User: A phenylalanine near the N terminus of bacterial large ribosomal subunit protein bL21 lies against two loops of a designed nanobody. I want to understand what this site favors.

Target: MAKFAIIKTGGKQYIVTPGMKLKIEKITPPKEGGLINFGEILAVGDNEEAKIEFGKPFLNGRKVSAELVSEGRGKKVTITRFHSKTRYHKKKGHRQPFSEVLIKDIA

Starting nanobody: QLQLVESGGGLVQAGGSMRLSCAASGSVSNYLVGWHRQAPGKQRELVAAIKGGGTGADDSVKGRFTISRDNTKNTVYLQMNSLKVEDTAVYYCARFSREDNGPVYWGQGTQVTVSS

In silico complex, binder last:
């Protein structure tokens, strides 16, 4: 399958293909057995065809669906900054929640 | 980490032409690369994209902007013709990561200003 899409979710953009697993900013899980539908689709194309269909800014007639596979927390992010005239070394531990999804269909 | 550097921006008269370059420190082959722009007071929006032999452009620039790629130089170009005042924006290139579901790599941007 050569079809692909560019989606925007959680403020970030991703290129996706059917069958691809993707870690994204955490989303509200769908109801049991339901699919995730991405509403912000910037573009759809086909690697075997020399064309890319472009949204303005989004493609309203296209669908990108996925299943929720897992959830977790990403790599710990440590913030270091200077405070006054001394090095302010106060760690602010933060792990970004994520959802892992399996891209099912790009229609 | 992949580095992207945009160049070629500047001041141009309406109706004029300009070519932007996005030089990458690594391969752009087999990746989706996009040109985005952010006009004053607006959100950053994708205006053109290239992947493999396929290209596309937003309707507002279709027929005026052409995206192309030179894989031997790891460089993506945006040829902008028939420029309008509303094309004034900071233009950014981005390379999407596919194989490892990694981040989108962004350049620092280049200013394009179209005067009437």
């Amino acid at each position: 399958m050569a079809k692909f899409a560019i989606i925007k979710t959680g403020g970030k953009q991703y290129i996706v293909t059917p069958g691809m697993k993707l870690k994204i900013e955490k989303i509200t899980p769908p109801k049991e057995g339901g699919l995730i539908n991405f509403g912000e689709i910037l573009a759809v194309g086909d690697n075997e065809e020399a064309k890319i269909e472009f949204g303005k800014p989004f493609l309203n007639g296209r669908k990108v669906s996925a299943e929720l596979v897992s959830e977790g927390r990403g790599k710990k992010v440590t913030i270091t900054r200077f405070h006054s005239k001394t090095r302010y070394h106060k760690k602010k531990g933060h792990r970004q929640p994520f959802s892992e999804v399996l891209i099912k269909d790009i229609a | 980490q992949l580095q992207l550097v945009e160049s070629g921006g500047g001041l141009v008269q309406a109706g004029g032409s300009m070519r932007l370059s996005c030089a990458a420190s690594g391969s752009v082959s087999n990746y989706l690369v996009g040109w985005h722009r952010q006009a004053p007071g607006k959100q950053r929006e994708l205006v053109a994209a290239i992947k493999g032999g396929g290209t596309g452009a937003d309707d507002s620039v279709k027929g005026r902007f052409t995206i192309s790629r030179d894989n031997t130089k790891n460089t993506v170009y945006l040829q902008m013709n028939s420029l309008k005042v509303e094309d004034t924006a900071v233009y950014y290139c981005a390379r999407f990561s596919r194989e490892d579901n990694g981040p989108v790599y962004w350049g620092q941007g280049t200013q394009v200003t179209v005067s009437s």

Reply: That residue is the target's Phe4, which meets binder Leu32 in CDR1 and binder Lys51 in CDR2. Numbering is sequential along each chain, with no antibody scheme. All structures and outcomes here are computed rather than measured, with each effect judged from a predicted interface.

User: Round one changes the binder's alanine 49, glycine 56 and phenylalanine 96 to leucine. Which binds more strongly, this variant or the start?

Reply: The start is predicted to, so it remains the template, the best design so far. Its Ala49 and Gly56 lie by target Phe54, while Phe96 in CDR3 rests on target Ile6 and Gln13. The variant has no reliable placement, and no single mutation can be blamed.

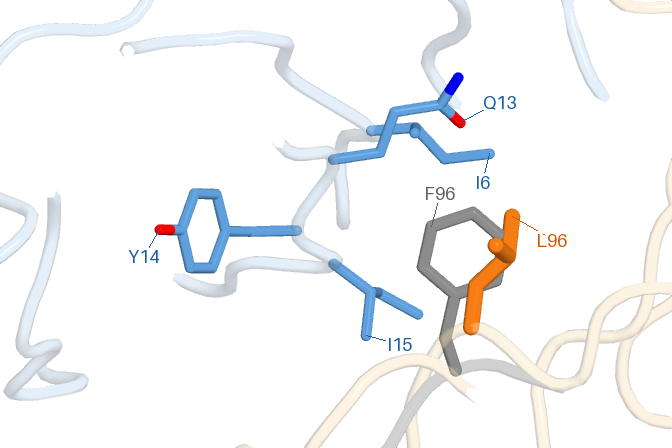
Phenylalanine 96 to leucine, overlaid on the earlier pose, with the old side chain gray, the new orange, and target Ile6, Gln13 and Ile15 blue. Dashes in these pictures mark polar contacts in a single prediction; the discussion ignores those that don't recur across predictions.

User: Does arginine 98 to tyrosine weaken the interaction?

Reply: No, predicted binding is essentially unaffected. In CDR3, arginine grazes target Ile15, whereas tyrosine lies against Ile15 and Thr17. Binder Lys51 loses its Ile15 contact, which may offset that gain.

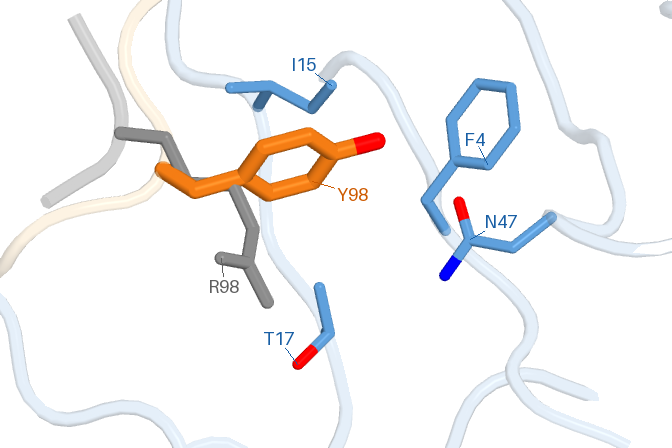
Arginine 98 to tyrosine, beside target Ile15 and Thr17.

User: Does glycine 54 to leucine outperform the template?

Reply: Yes, by a wide predicted margin, and it becomes the template. This CDR2 glycine only skims target residues 49 to 52. Leucine settles against target Phe4, Ala50, Lys51 and Ile52, probably burying nonpolar surface that glycine leaves open.

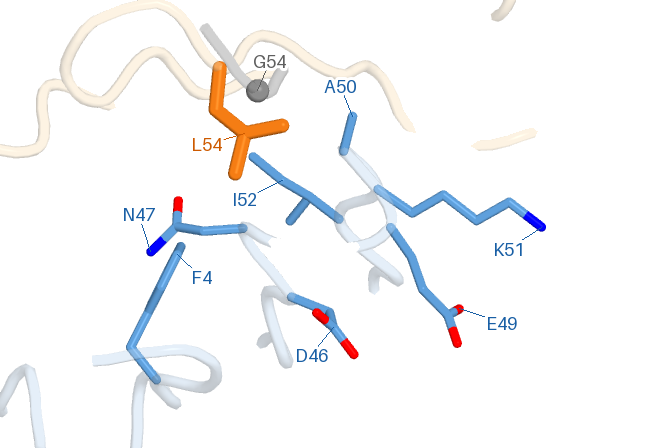
Glycine 54 to leucine, among target Phe4, Ala50, Lys51 and Ile52.

User: Is a variant with leucine 32 to proline, alanine 49 to serine and asparagine 101 to phenylalanine worse?

Reply: Yes, it is predicted to be far worse, with no dependable pose. In the template, Leu32 covers target Phe4, Ile6 and Ile15, Ala49 meets target Phe54, and Asn101 hydrogen bonds to the target's Lys23 backbone. Disturbing any of these could matter.

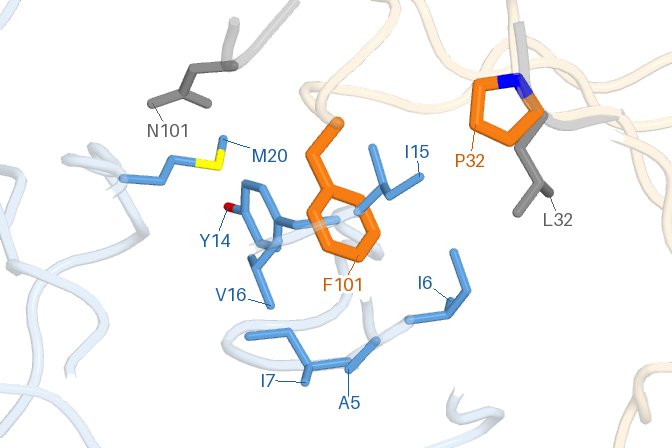
Asparagine 101 to phenylalanine and leucine 32 to proline, overlaid on the earlier pose near target Ile6, Ile15 and Met20.

User: How does combining leucine 32 to tyrosine, leucine 54 to isoleucine and phenylalanine 96 to leucine rank against the template?

Reply: The template is expected to bind far more strongly. Together, the original residues cover target Phe4, Ile6 and Ile15. Reshaping all three may spoil that fit, but the variant's contacts are uncertain.

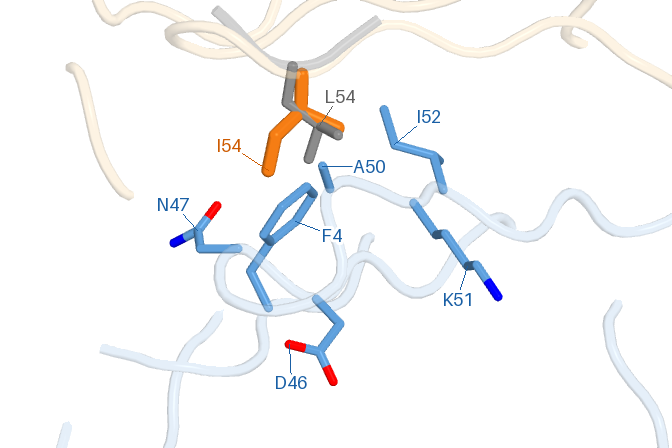
Leucine 54 to isoleucine, near target Phe4 and Ile52.

User: Does leucine 54 to phenylalanine alone weaken the interaction?

Reply: Yes, predicted binding falls sharply, and no clear pose emerges. A rigid ring may be too bulky for the space leucine occupies by target Phe4 and Ile52.

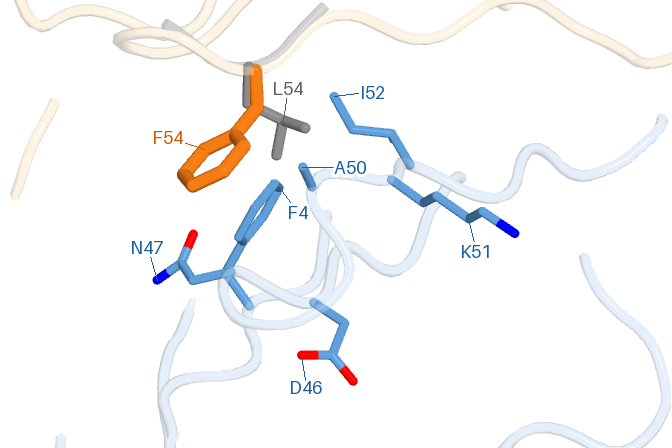
Leucine 54 to phenylalanine, near target Phe4 and Ile52.

User: Does leucine 54 to tyrosine, with alanine 57 to valine and aspartate 58 to tryptophan, outperform the template?

Reply: No, it underperforms badly in the prediction and cannot be placed reliably. All three CDR2 side chains grow, including Asp58, which lies against target Phe54 and Lys56. Crowding is plausible, though its source is unresolved.

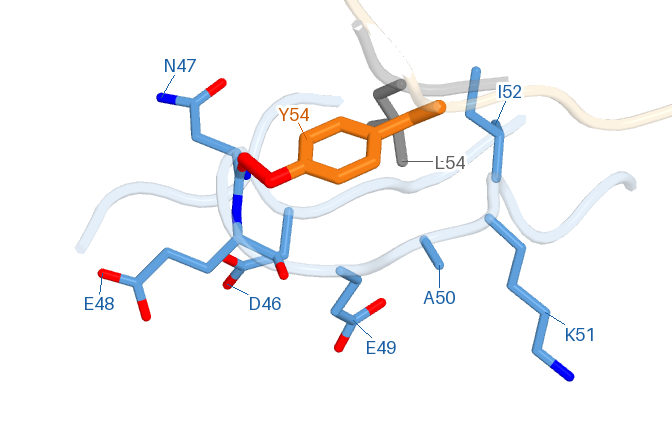
Leucine 54 to tyrosine, near target Ala50, Lys51 and Ile52.

User: Is glycine 56 to aspartate worse?

Reply: No, it is modelled as equivalent. Where glycine only brushes target Ile52 and Phe54, aspartate contacts both and hydrogen bonds to the Ile52 backbone. Binder Glu99 meanwhile loses target Thr17 and Met20, perhaps cancelling the benefit. Glycine stays.

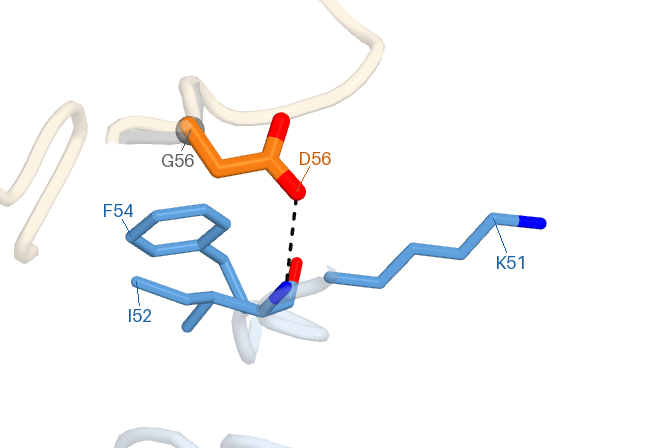
Glycine 56 to aspartate, beside target Ile52 and Phe54.

User: Which binds more strongly, leucine 54 to alanine or the template?

Reply: The template, by a large computed margin. Alanine still touches target Ala50, Lys51 and Ile52 but misses Phe4, and new hydrogen bonds nearby do not compensate. Reaching that ring appears to matter.

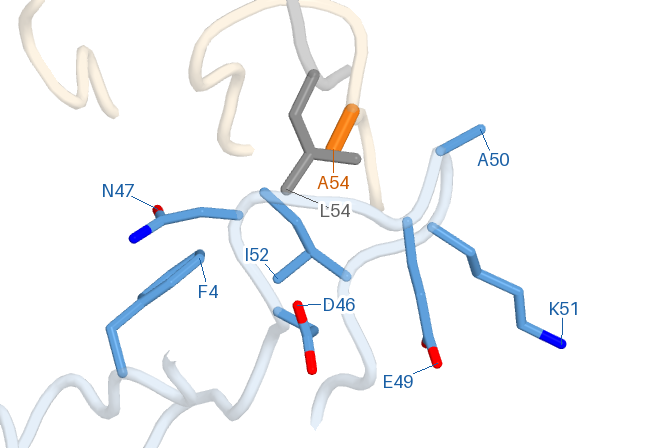
Leucine 54 to alanine, with target Phe4, Ala50 and Ile52.

User: Does aspartate 58 to valine weaken the interaction?

Reply: Yes, it is predicted to weaken it greatly, leaving no trustworthy pose. Aspartate sits against target Phe54 and Lys56, so valine probably removes a useful attraction to the positive lysine.

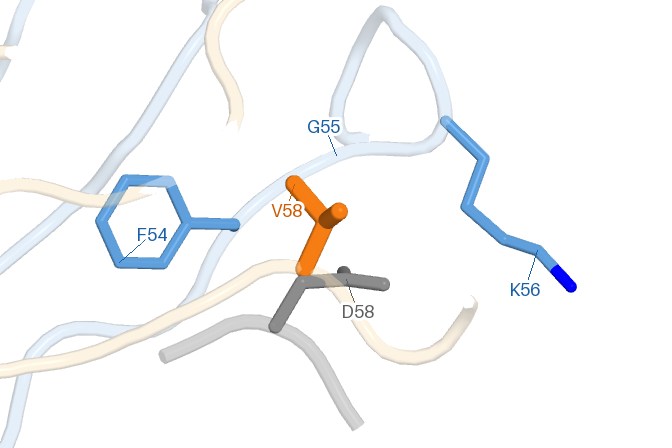
Aspartate 58 to valine, beside target Phe54 and Lys56.

User: Does leucine 32 to valine, with lysine 51 and leucine 54 both changed to tryptophan, outperform the template?

Reply: No, its predicted binding is far poorer. All three original binder residues touch target Phe4. Two large rings might overfill that area, but there is no settled pose to confirm it.

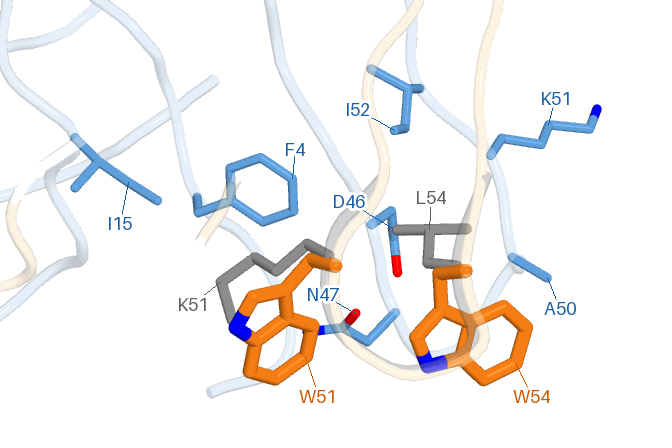
Leucine 54 and lysine 51 to tryptophan, overlaid on the earlier pose near target Phe4, Ile15 and Ile52.

User: Is phenylalanine 96 to tyrosine worse?

Reply: No, it is predicted to be better and joins the template. The ring keeps its contacts with target Ile6, Gln13 and Ile15 and adds a hydrogen bond to Gln13. The hydroxyl likely suits this polar edge of a hydrophobic patch.

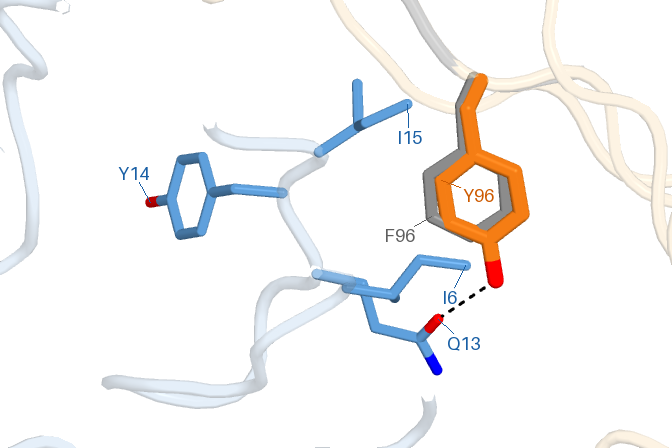
Phenylalanine 96 to tyrosine, against target Ile6, Gln13 and Ile15.

User: How does threonine 55 to alanine rank against the template?

Reply: They look equivalent in the prediction, so threonine stays. Either residue makes only glancing contact with target Ile52, suggesting this CDR2 side chain contributes little.

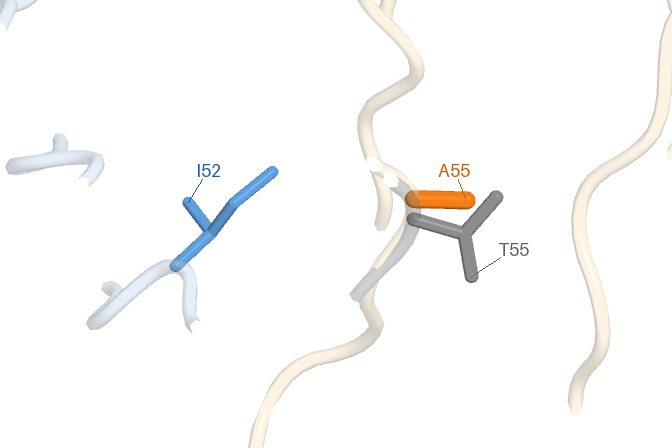
Threonine 55 to alanine, beside target Ile52.

User: Do arginine 98 to tyrosine, proline 103 to leucine and valine 104 to alanine together weaken the interaction?

Reply: No, the modelled interaction tightens, and all three enter the template. Arg98 and Pro103 have no lasting target contacts, whereas Tyr98 lies across target Ile15, Val16, Thr17 and Met20, and Leu103 meets target Lys12 and Tyr14. Ala104 keeps valine's contact with target Gln13 and adds a backbone hydrogen bond to it, while binder Gly102 forms another with target Ile15. CDR3 seems to pair with this strand, though no mutation earns the credit alone.

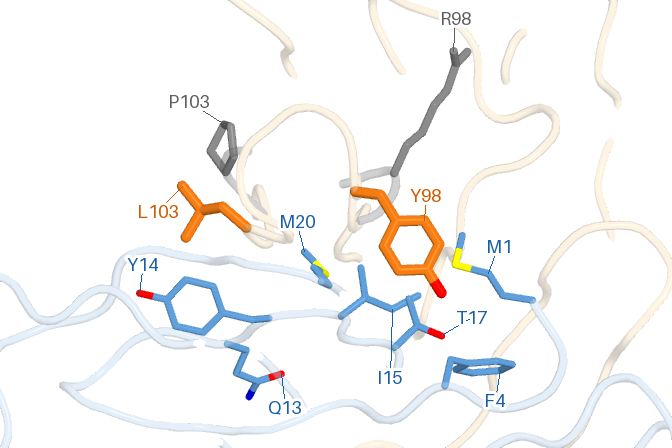
Arginine 98 to tyrosine and proline 103 to leucine, along target Tyr14, Ile15, Thr17 and Met20.

User: Does leucine 103 to arginine outperform that template?

Reply: No, they are predicted to perform alike, and leucine stays. Arginine only skims target Gln13 and Tyr14, and binder Ala104 loses its backbone bond. The contacts do not explain why this costs so little.

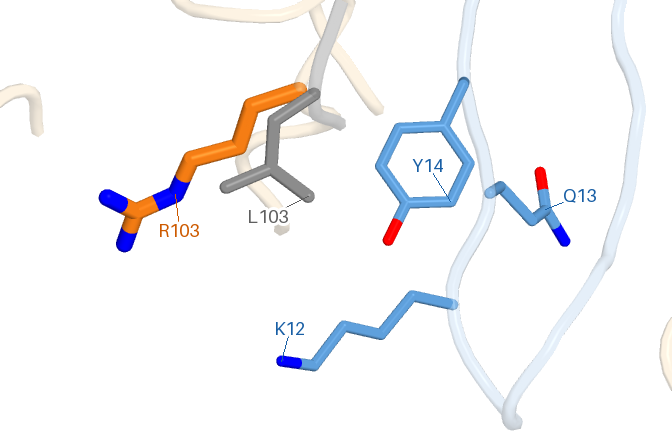
Leucine 103 to arginine, near target Lys12, Gln13 and Tyr14.

User: Is a variant with tyrosine 96 to histidine, tyrosine 98 to isoleucine and asparagine 101 to glycine worse?

Reply: Yes, its computed binding is worse. Histidine hydrogen bonds to the target's Ile15 backbone instead of Gln13, isoleucine loses target Val16, and glycine gives up the bond to target Lys23. This round cannot separate their effects.

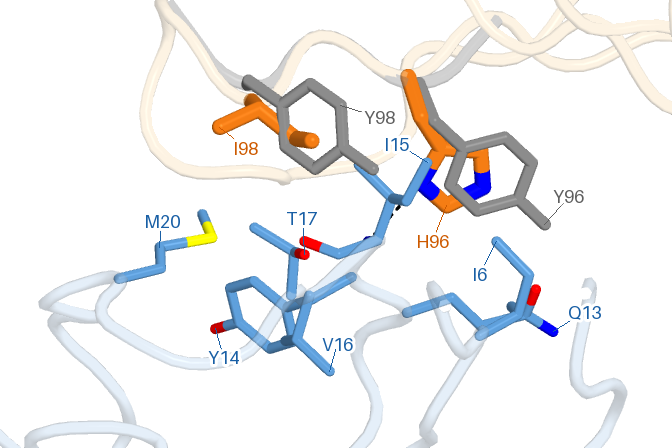
Tyrosine 96 to histidine and tyrosine 98 to isoleucine, near target Gln13, Ile15 and Val16.

User: Which binds more strongly, tyrosine 98 to proline or the template?

Reply: Neither, according to the prediction, so tyrosine stays. Proline retains only the contact with target Ile15, suggesting that tyrosine's wider coverage is dispensable.

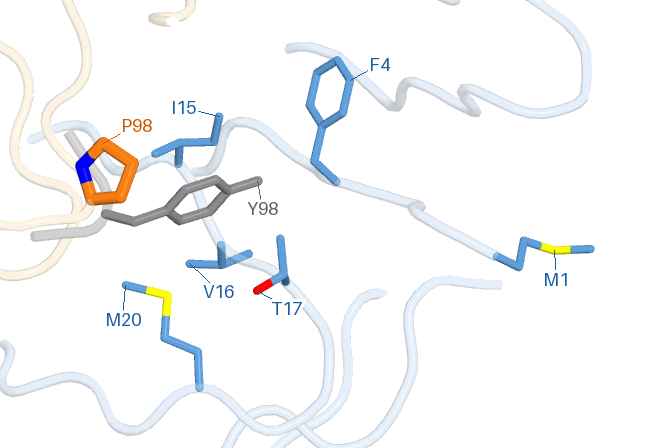
Tyrosine 98 to proline, beside target Ile15, Thr17 and Met20.

User: Which design ranks best overall, and what does this target want?

Reply: The best carries Leu54, Tyr96, Tyr98, Leu103 and Ala104, and is predicted to bind far better than the start, with a confidently modelled interface.

Its sequence: QLQLVESGGGLVQAGGSMRLSCAASGSVSNYLVGWHRQAPGKQRELVAAIKGGLTGADDSVKGRFTISRDNTKNTVYLQMNSLKVEDTAVYYCARYSYEDNGLAYWGQGTQVTVSS

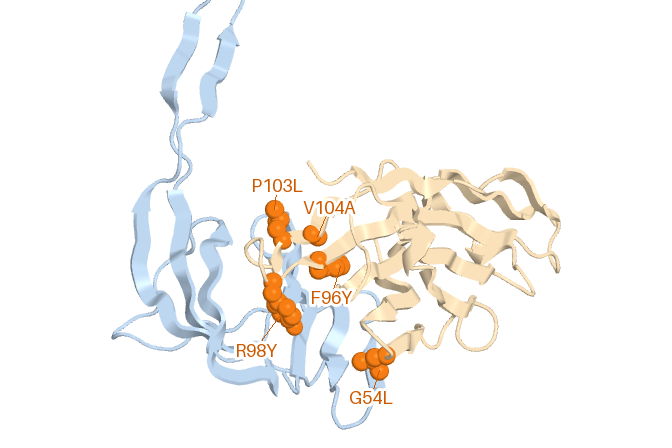
The final complex, with the target pale blue, the binder pale orange, and side chains that differ from the start as orange spheres.

The predictions favor hydrophobic cover over target Phe4, Ile6 and Ile15, with polar partners at the edges. Binder position 54 does best with leucine, apparently long enough to reach Phe4 without crowding; glycine, alanine and phenylalanine all fare far worse. Position 96 favors tyrosine, an aromatic that also hydrogen bonds to target Gln13. Position 58 favors aspartate over valine, and in the final model binder Asp58 and Asp59 both form salt bridges with target Lys56.

Binder Leu32, Ala49, Lys51 and Asn101 look worth keeping, although they change only alongside other mutations. Backbone pairing between CDR3 and the target strand accompanies a gain, yet positions 98 and 103 tolerate quite different side chains, as do 55 and 56 in CDR2. The predictions argue against adding bulky rings to CDR2 near target Phe4, removing the charge at binder position 58, or assuming that extra contacts alone mean stronger binding.